An antibody Fv against an acyl-CoA thioesterase

The surface this antibody covers is mostly a run of beta strands, with neighbouring loops and a helix near the start of the chain. It mixes charged side chains with aliphatic and aromatic ones, and it belongs to an acyl-CoA thioesterase from Eubacteriales. All the structures and outcomes here are computed, and none has been tested by experiment.

The target sequence: MRTLEEVKEFFQNDVYATGTTGIEILEARPGYAKVSLSIDERHMNAANRVMGAVYYTMADFAFAVANNYDMEEAVTVTLSSQISFLSAAKGNRLFAEARVLKEGYGTTFYTVEVMDELGTQIAMVSSSGYRMHRT

The starting design: VH: QVQLQESGPGLVKPSETLSLTCAVSGYSINKDSRWGWIRQPPGKGLEWIGSILLVEYTYYNPSLKSRVTISVDTSKNQFSLKLSSVTAADTAVYYCAGSRLSEGKLANWGQGTLVTVSS VL: QSVLTQPPSVSAAPGQKVTISCSGSSSVKDSAFFSWYQQLPGTAPKKLIYDNKYRPSGIPDRFSGSKSGTSATLGITGLQTGDEADYYCGTDLSFAYWVFGGGTKLEIK

Predicted starting complex, target first:
Amino acid sequence: MRTLEEVKEFFQNDVYATGTTGIEILEARPGYAKVSLSIDERHMNAANRVMGAVYYTMADFAFAVANNYDMEEAVTVTLSSQISFLSAAKGNRLFAEARVLKEGYGTTFYTVEVMDELGTQIAMVSSSGYRMHRT
Amino acid sequence: QVQLQESGPGLVKPSETLSLTCAVSGYSINKDSRWGWIRQPPGKGLEWIGSILLVEYTYYNPSLKSRVTISVDTSKNQFSLKLSSVTAADTAVYYCAGSRLSEGKLANWGQGTLVTVSS
Amino acid sequence: QSVLTQPPSVSAAPGQKVTISCSGSSSVKDSAFFSWYQQLPGTAPKKLIYDNKYRPSGIPDRFSGSKSGTSATLGITGLQTGDEADYYCGTDLSFAYWVFGGGTKLEIK
Repeated sequence: MRTLEEVKEFFQNDVYATGTTGIEILEARPGYAKVSLSIDERHMNAANRVMGAVYYTMADFAFAVANNYDMEEAVTVTLSSQISFLSAAKGNRLFAEARVLKEGYGTTFYTVEVMDELGTQIAMVSSSGYRMHRT
Repeated sequence: QVQLQESGPGLVKPSETLSLTCAVSGYSINKDSRWGWIRQPPGKGLEWIGSILLVEYTYYNPSLKSRVTISVDTSKNQFSLKLSSVTAADTAVYYCAGSRLSEGKLANWGQGTLVTVSS
Repeated sequence: QSVLTQPPSVSAAPGQKVTISCSGSSSVKDSAFFSWYQQLPGTAPKKLIYDNKYRPSGIPDRFSGSKSGTSATLGITGLQTGDEADYYCGTDLSFAYWVFGGGTKLEIK
């Protein structure tokens, strides 16, 4: 099982998520990941609200980390995602938490919850993916 | 290998502040770890009091939130609990617990310390 | 009322199998991850199961966990007298809030 440091090193290559958006990986293990983001001006839309794509980017990255933190056995790609926006962010730091709901040989299903450090439930994401097994 | 040890007064008077410290050994408290407090009244079940994440963000049981403060002193490798305005209902064994973020929640526990609230 | 409900006690004979249930209220999400803790008399709790079904290193495989919806089950086979303890389930809620069940006393006859 890979260490958190090894996971962070691998996922540094997701430059849009980790560089441009600024997402950090906090936890990664089988069927689970938690990531965070400090909100700044890069994330704001013209109406001075956090752009919805930021929440989705966090959720999709958390899904990718949870499924691909160890790529020796299989590589998972996203097939579909649905995001529901529940509330505006009230704090300054976001979290996205990906949890496996169901897992088959070729498909996987996750929920990803987006919240802030105050506990505001900002968004809920349902994601499905396809596992491409090696050999 | 990570070890936790509670310390503090075993007797606290009503209306005063209960104050405990947890010393951590075998691991340096940092941004990749989570620490918290749980209590257990004599003969009763476990109650989560609160936790601190990333050495900065605190989360408290809503029933206790107005009275609880959890903090970290990284220079001493310790974290602490303060529970204000105590009553006899706060008599319990207090456990500190924590883990690296990679270990999940509440992986390592201290042995517990009894705190009695009595006049 | 309780977020996580456990039976107050269960009993079984040595060598038998027992299950301990943990039922979540409507505040527990379908995606919830459950942990189980053993508390031997006079000792601190010890983690038996995390993320619904995984055992920490050193926990024998006669302890097993499973989840169905918002409910979790701890299974113990090959019961030994040393298994007599209180057992707690736990899960996290959406506000980074942890909650324990009320505990189940296992008696070995």

Numbering runs sequentially along each chain, without an antibody numbering scheme. Binder residues are marked heavy or light, and each variant is compared with the parent, the best design up to that point.

What happens with light D51E in CDR-L2 together with light S94I in CDR-L3?

Prediction: The variant ranks far worse. In the parent, light Asp51 forms a salt bridge with target Arg29, and light Ser94 only grazes target Met115. The variant has no reliable pose. Glutamate keeps the charge but reaches farther, while isoleucine adds branched, nonpolar bulk. Either could disturb the fit, and the pair cannot tell us which.

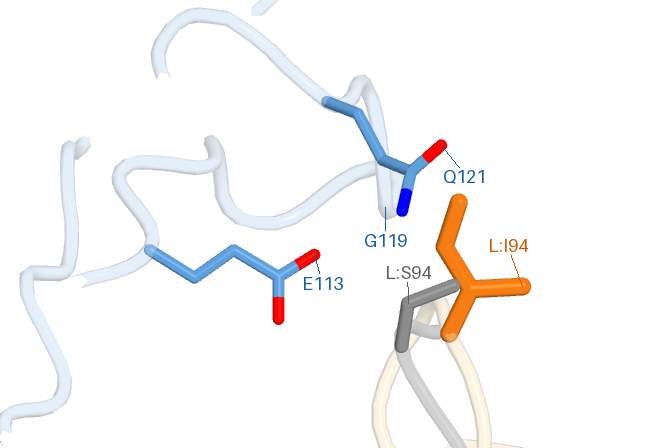
Light S94I, overlaid on the parent's pose near target Glu113, Gly119 and Gln121, with the old side chain gray, the new one orange and target residues blue. Throughout, dashed lines are the polar contacts of just the one model drawn; the discussion ignores those that don't recur across predictions.

Can histidine stand in for leucine in CDR-H2, as heavy L54H?

Prediction: The modelled interaction gets much weaker. Heavy Leu54 rests against target Leu26, and with histidine there the complex can no longer be placed with confidence. A polar, rigid ring is probably a poor partner for this aliphatic patch.

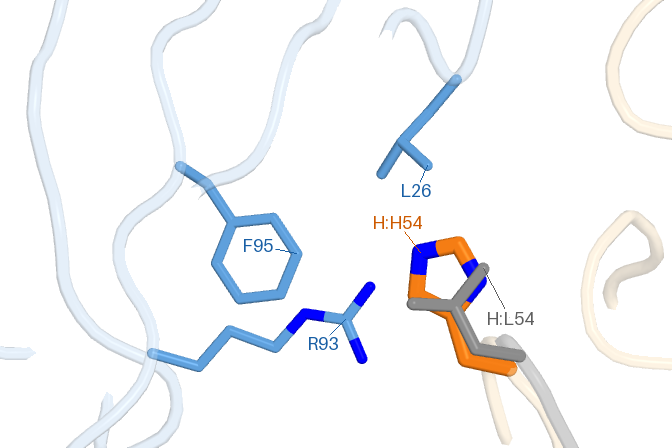
Heavy L54H with target Leu26, Arg93 and Phe95.

How does CDR-L3 respond to light D92E combined with light F95H?

Prediction: The pair is expected to hurt badly. Light Asp92 makes a salt bridge with target Arg99 while lying close to the like charge of target Glu97. Light Phe95 has no steady contact in this parent. No dependable pose emerges for the variant. A longer acid might strain the balance between attraction and repulsion, but the histidine could also be responsible.

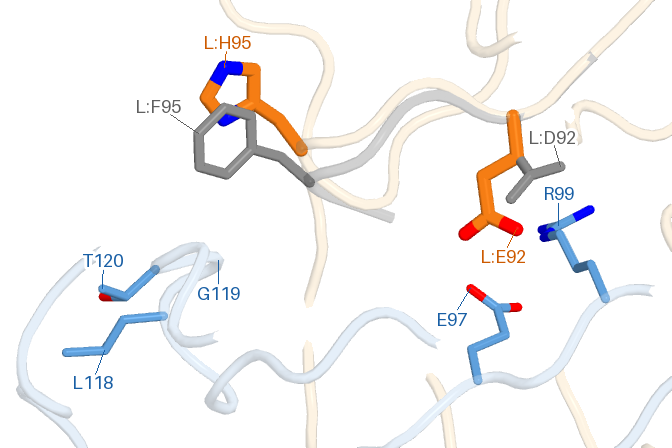
Light D92E and F95H, overlaid on the parent's pose, with target Glu97, Arg99, Leu118, Gly119 and Thr120.

What about heavy R34Y, which trades a positive charge for an aromatic ring in CDR-H1?

Prediction: This replacement is expected to help. Heavy Arg34 forms a salt bridge with target Glu27, whereas the tyrosine has no lasting contact with the target. The contacts therefore do not explain the gain, though they suggest that this salt bridge is dispensable. The variant becomes the parent.

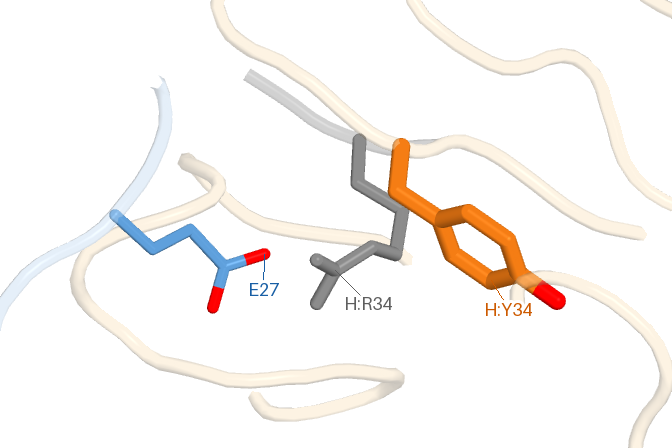
Heavy R34Y with target Glu27.

Suppose CDR-L1 takes a smaller side chain, with light F33T?

Prediction: The change is predicted to be very harmful. Light Phe33 lies against target Tyr32 and Arg99, and the threonine variant has no trustworthy pose. A phenyl ring offers a broad face to both an aromatic neighbour and an arginine, and threonine is probably too small to cover them.

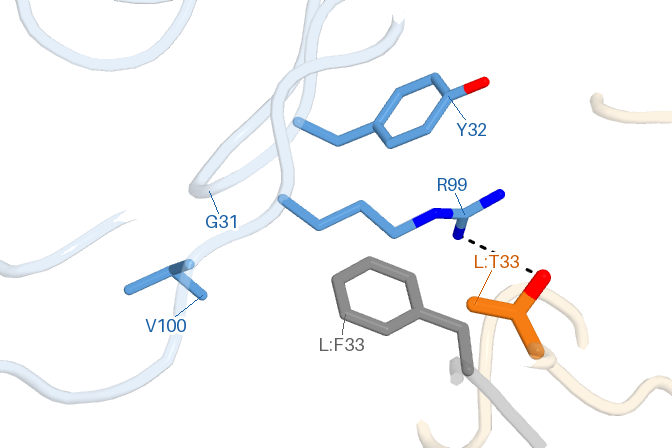
Light F33T with target Gly31, Tyr32, Arg99 and Val100.

Does a flexible chain serve in place of a ring, with heavy Y57M in CDR-H2?

Prediction: It ranks far below the parent. Heavy Tyr57 nestles against target Arg93, Phe95 and Glu117, and in the starting design it also hydrogen-bonds to Arg93. With methionine, the binding arrangement becomes uncertain. Methionine has neither the flat ring nor the hydroxyl, and this partly charged, partly aromatic patch may need both.

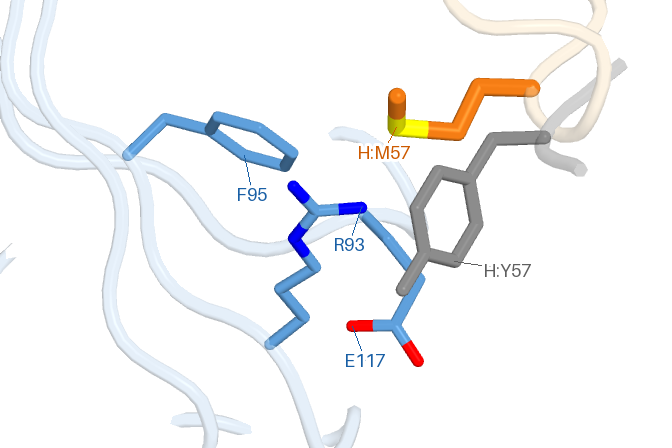
Heavy Y57M with target Arg93, Phe95 and Glu117.

What if two CDR-L3 rings grow at once, with light F95Y and light Y97W?

Prediction: The modelled interaction weakens sharply. In the current parent, light Phe95 sits against target Lys34, Phe95 and Met115, while light Tyr97 just brushes target Leu118. The variant yields no confident placement. The added hydroxyl might be awkward to bury, or the tryptophan too bulky for the loop, and we cannot separate these possibilities.

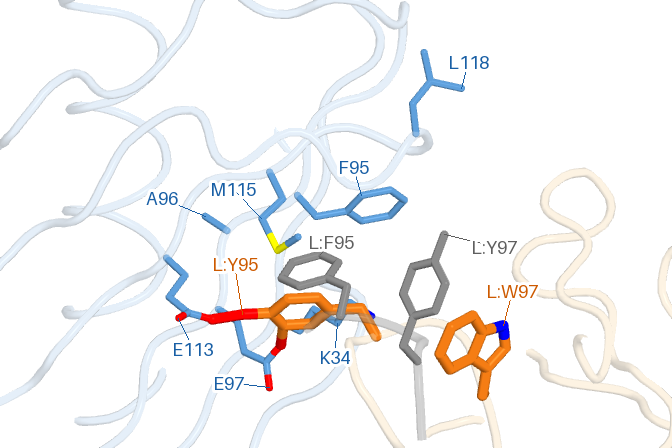
Light F95Y and Y97W with target Lys34, Phe95, Ala96, Glu97, Glu113, Met115 and Leu118.

How does light D92H fare as a single replacement in CDR-L3?

Prediction: It is expected to hurt a great deal. Histidine removes the negative charge near target Glu97, but with it the partner for target Arg99, and no reliable pose remains. The salt bridge seems to outweigh the repulsion. Since the variant containing glutamate here also ranks far worse, length may matter as well as charge, although that variant carries a second replacement.

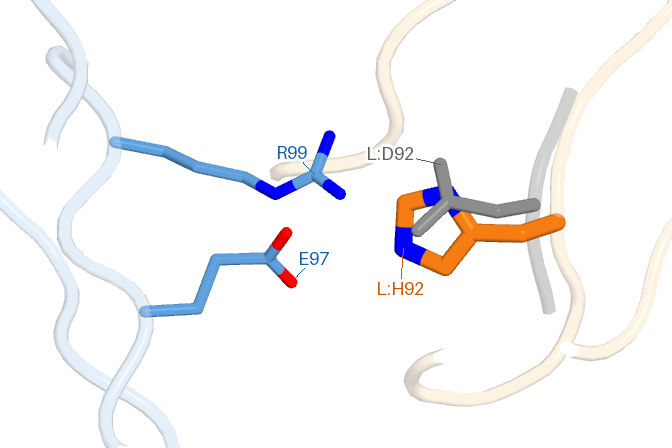
Light D92H, overlaid on the parent's pose, with target Glu97 and Arg99.

What comes of removing a side chain from CDR-H3, with heavy S102G?

Prediction: The modelled interaction gets much stronger. Heavy Ser102 skims target Glu27 and Arg29, and the glycine skims only Arg29. Elsewhere, light Ser31 loses its packing against target Arg99, and heavy Lys105 comes near that same positive residue. These contacts do not account for the improvement. Perhaps glycine lets the loop adopt a more favorable backbone shape. This variant is the new parent.

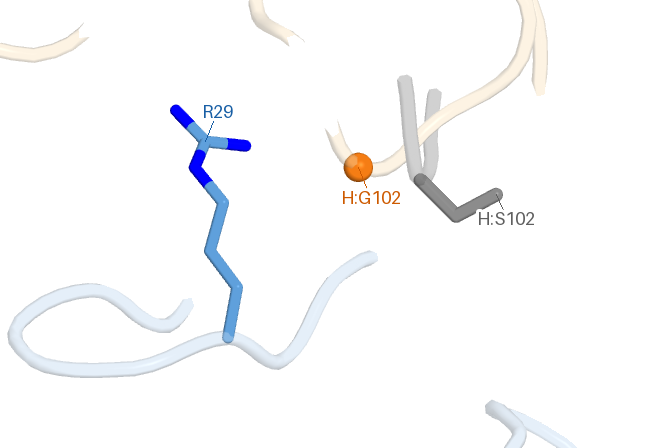
Heavy S102G with target Arg29.

And what does glycine do in CDR-L3, as light A96G?

Prediction: The variant ranks far worse. Neither alanine nor glycine holds a steady contact with the target. Light Asp51 gains packing against target Arg29, and heavy Lys105 no longer sits close to target Arg99, so the contacts offer no reason for the drop. The methyl group may steady the loop that presents light Asp92 and Phe95.

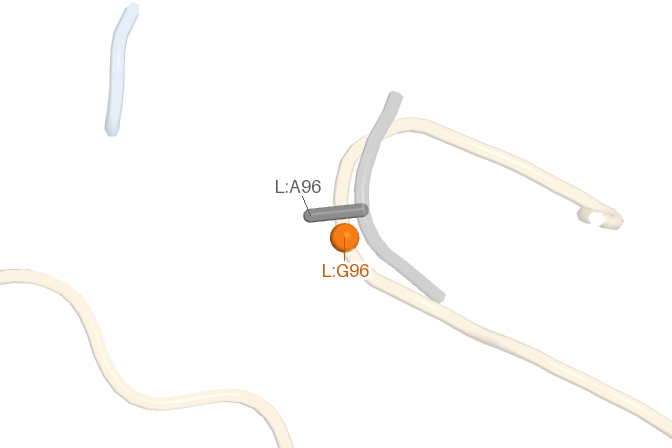
Light A96G, with no target residue near enough to be drawn.

What if two serines give way to larger residues, with light S31R in CDR-L1 and light S94L in CDR-L3?

Prediction: Together they are predicted to be very harmful. Light Ser31 now lies against target Thr111, and light Ser94 lightly touches target Met115. The variant's pose is unreliable. Arginine would bring bulk and positive charge near target Arg99, and leucine might crowd its surroundings. Both variants that enlarge light Ser94 fare badly, but neither isolates that replacement.

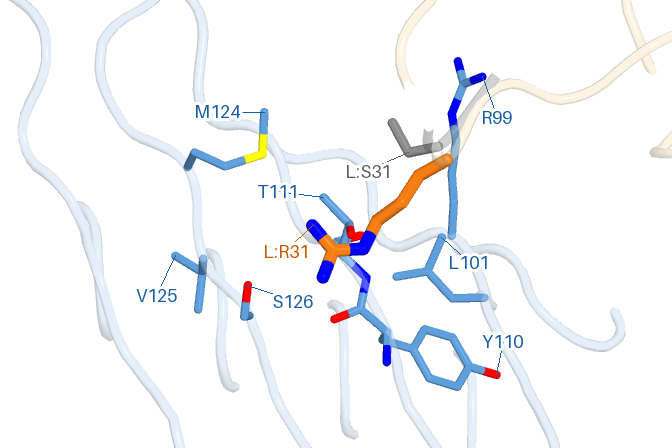
Light S31R, overlaid on the parent's pose, with target Arg99, Leu101, Tyr110, Thr111, Met124, Val125 and Ser126.

How does a small neutral residue do in CDR-L2, with light D51S?

Prediction: This replacement is expected to hurt severely. Serine cannot reproduce the salt bridge from light Asp51 to target Arg29, and the complex has no confident arrangement. The charge pair thus appears important. The earlier glutamate variant keeps the charge and still ranks far worse, which could reflect either its extra length or the accompanying replacement.

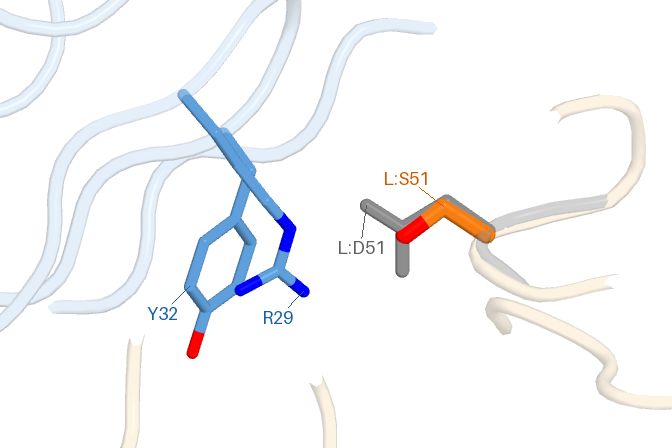
Light D51S, overlaid on the parent's pose, with target Arg29 and Tyr32.

What follows from heavy L101F together with heavy K105P in CDR-H3?

Prediction: The variant ranks better. In the parent, heavy Leu101 packs against target Glu27. Phenylalanine spreads across target Thr3, Leu4, Val7, Leu26, Glu27 and Ala28, spanning helix and strand. Heavy Lys105 lies near the like charges of target Lys34 and Arg99, while proline is neutral and merely grazes target Arg29. Heavy Asp32 also gains packing on target Leu4, and heavy Leu54 on target Arg93. Broader nonpolar contact, less repulsion and a stiffer loop could each contribute, so neither replacement alone gets the credit. Both are carried forward.

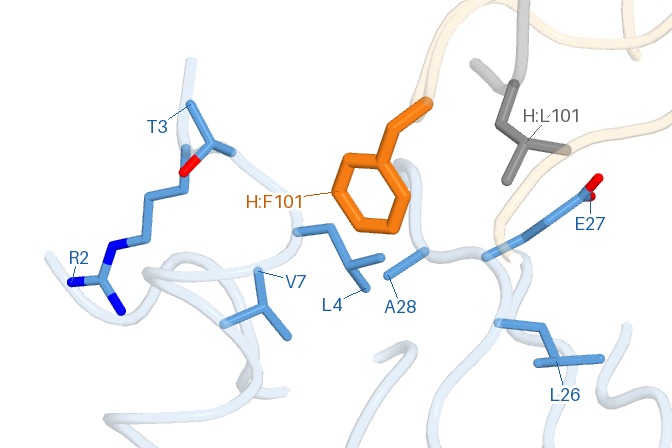
Heavy L101F with target Arg2, Thr3, Leu4, Val7, Leu26, Glu27 and Ala28.

Is there a place for threonine in CDR-H2, as heavy L53T?

Prediction: The modelled interaction becomes far weaker. Heavy Leu53 leans on target Phe95, and the threonine variant has no dependable pose. A shorter, more polar side chain probably covers that ring poorly.

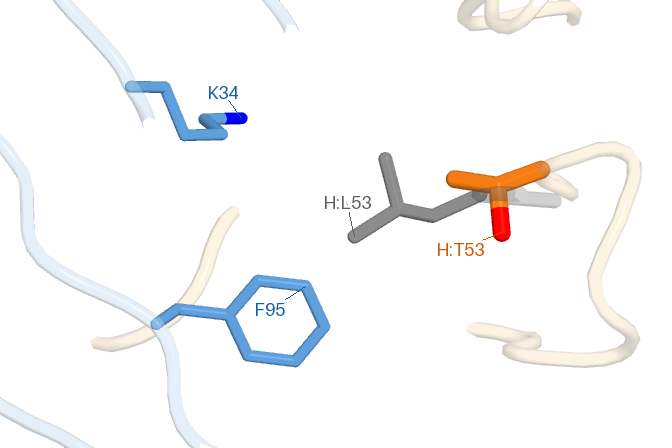
Heavy L53T, overlaid on the parent's pose, with target Lys34 and Phe95.

The best design overall carries heavy R34Y, L101F, S102G and K105P, with the light chain unchanged. It ranks far better than the start, and its interface is predicted with confidence.

The final design: VH: QVQLQESGPGLVKPSETLSLTCAVSGYSINKDSYWGWIRQPPGKGLEWIGSILLVEYTYYNPSLKSRVTISVDTSKNQFSLKLSSVTAADTAVYYCAGSRFGEGPLANWGQGTLVTVSS VL: QSVLTQPPSVSAAPGQKVTISCSGSSSVKDSAFFSWYQQLPGTAPKKLIYDNKYRPSGIPDRFSGSKSGTSATLGITGLQTGDEADYYCGTDLSFAYWVFGGGTKLEIK

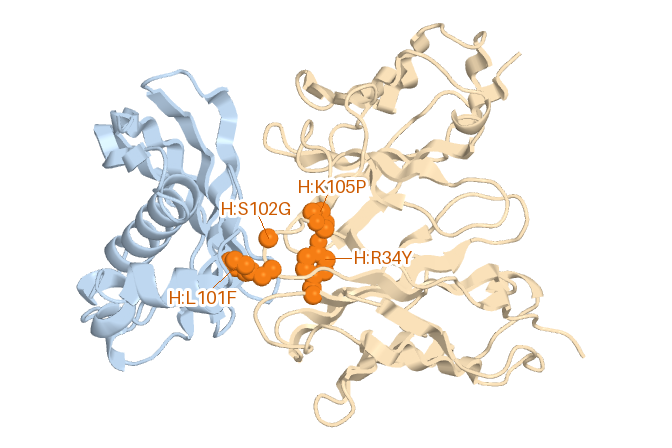
The whole final complex, with the target pale blue, the binder pale orange and the side chains that differ from the start as orange spheres.

So what does this target want from a binder? The predictions favor nonpolar and aromatic cover around target Leu26 and Phe95, supplied by heavy Leu53, Leu54 and Tyr57 and by light Phe95. They favor a ring at light position 33, against target Tyr32 and Arg99, and short acids at light positions 51 and 92, paired with target Arg29 and Arg99. Light Lys29 keeps a salt bridge to target Glu113, and heavy Tyr59 hydrogen-bonds to the backbone of target Glu117, though neither is tested by replacement.

In CDR-H3, the predictions favor glycine at heavy position 102 and, as a pair, phenylalanine at 101 reaching toward the target helix with proline at 105. At heavy position 34, tyrosine is preferred to arginine despite the lost salt bridge. The predictions argue against making the hydrophobic contacts smaller or more polar, removing either light-chain aspartate that pairs with an arginine, and putting glycine at light position 96. Larger side chains in CDR-L3 also look risky, although that evidence comes mostly from paired replacements.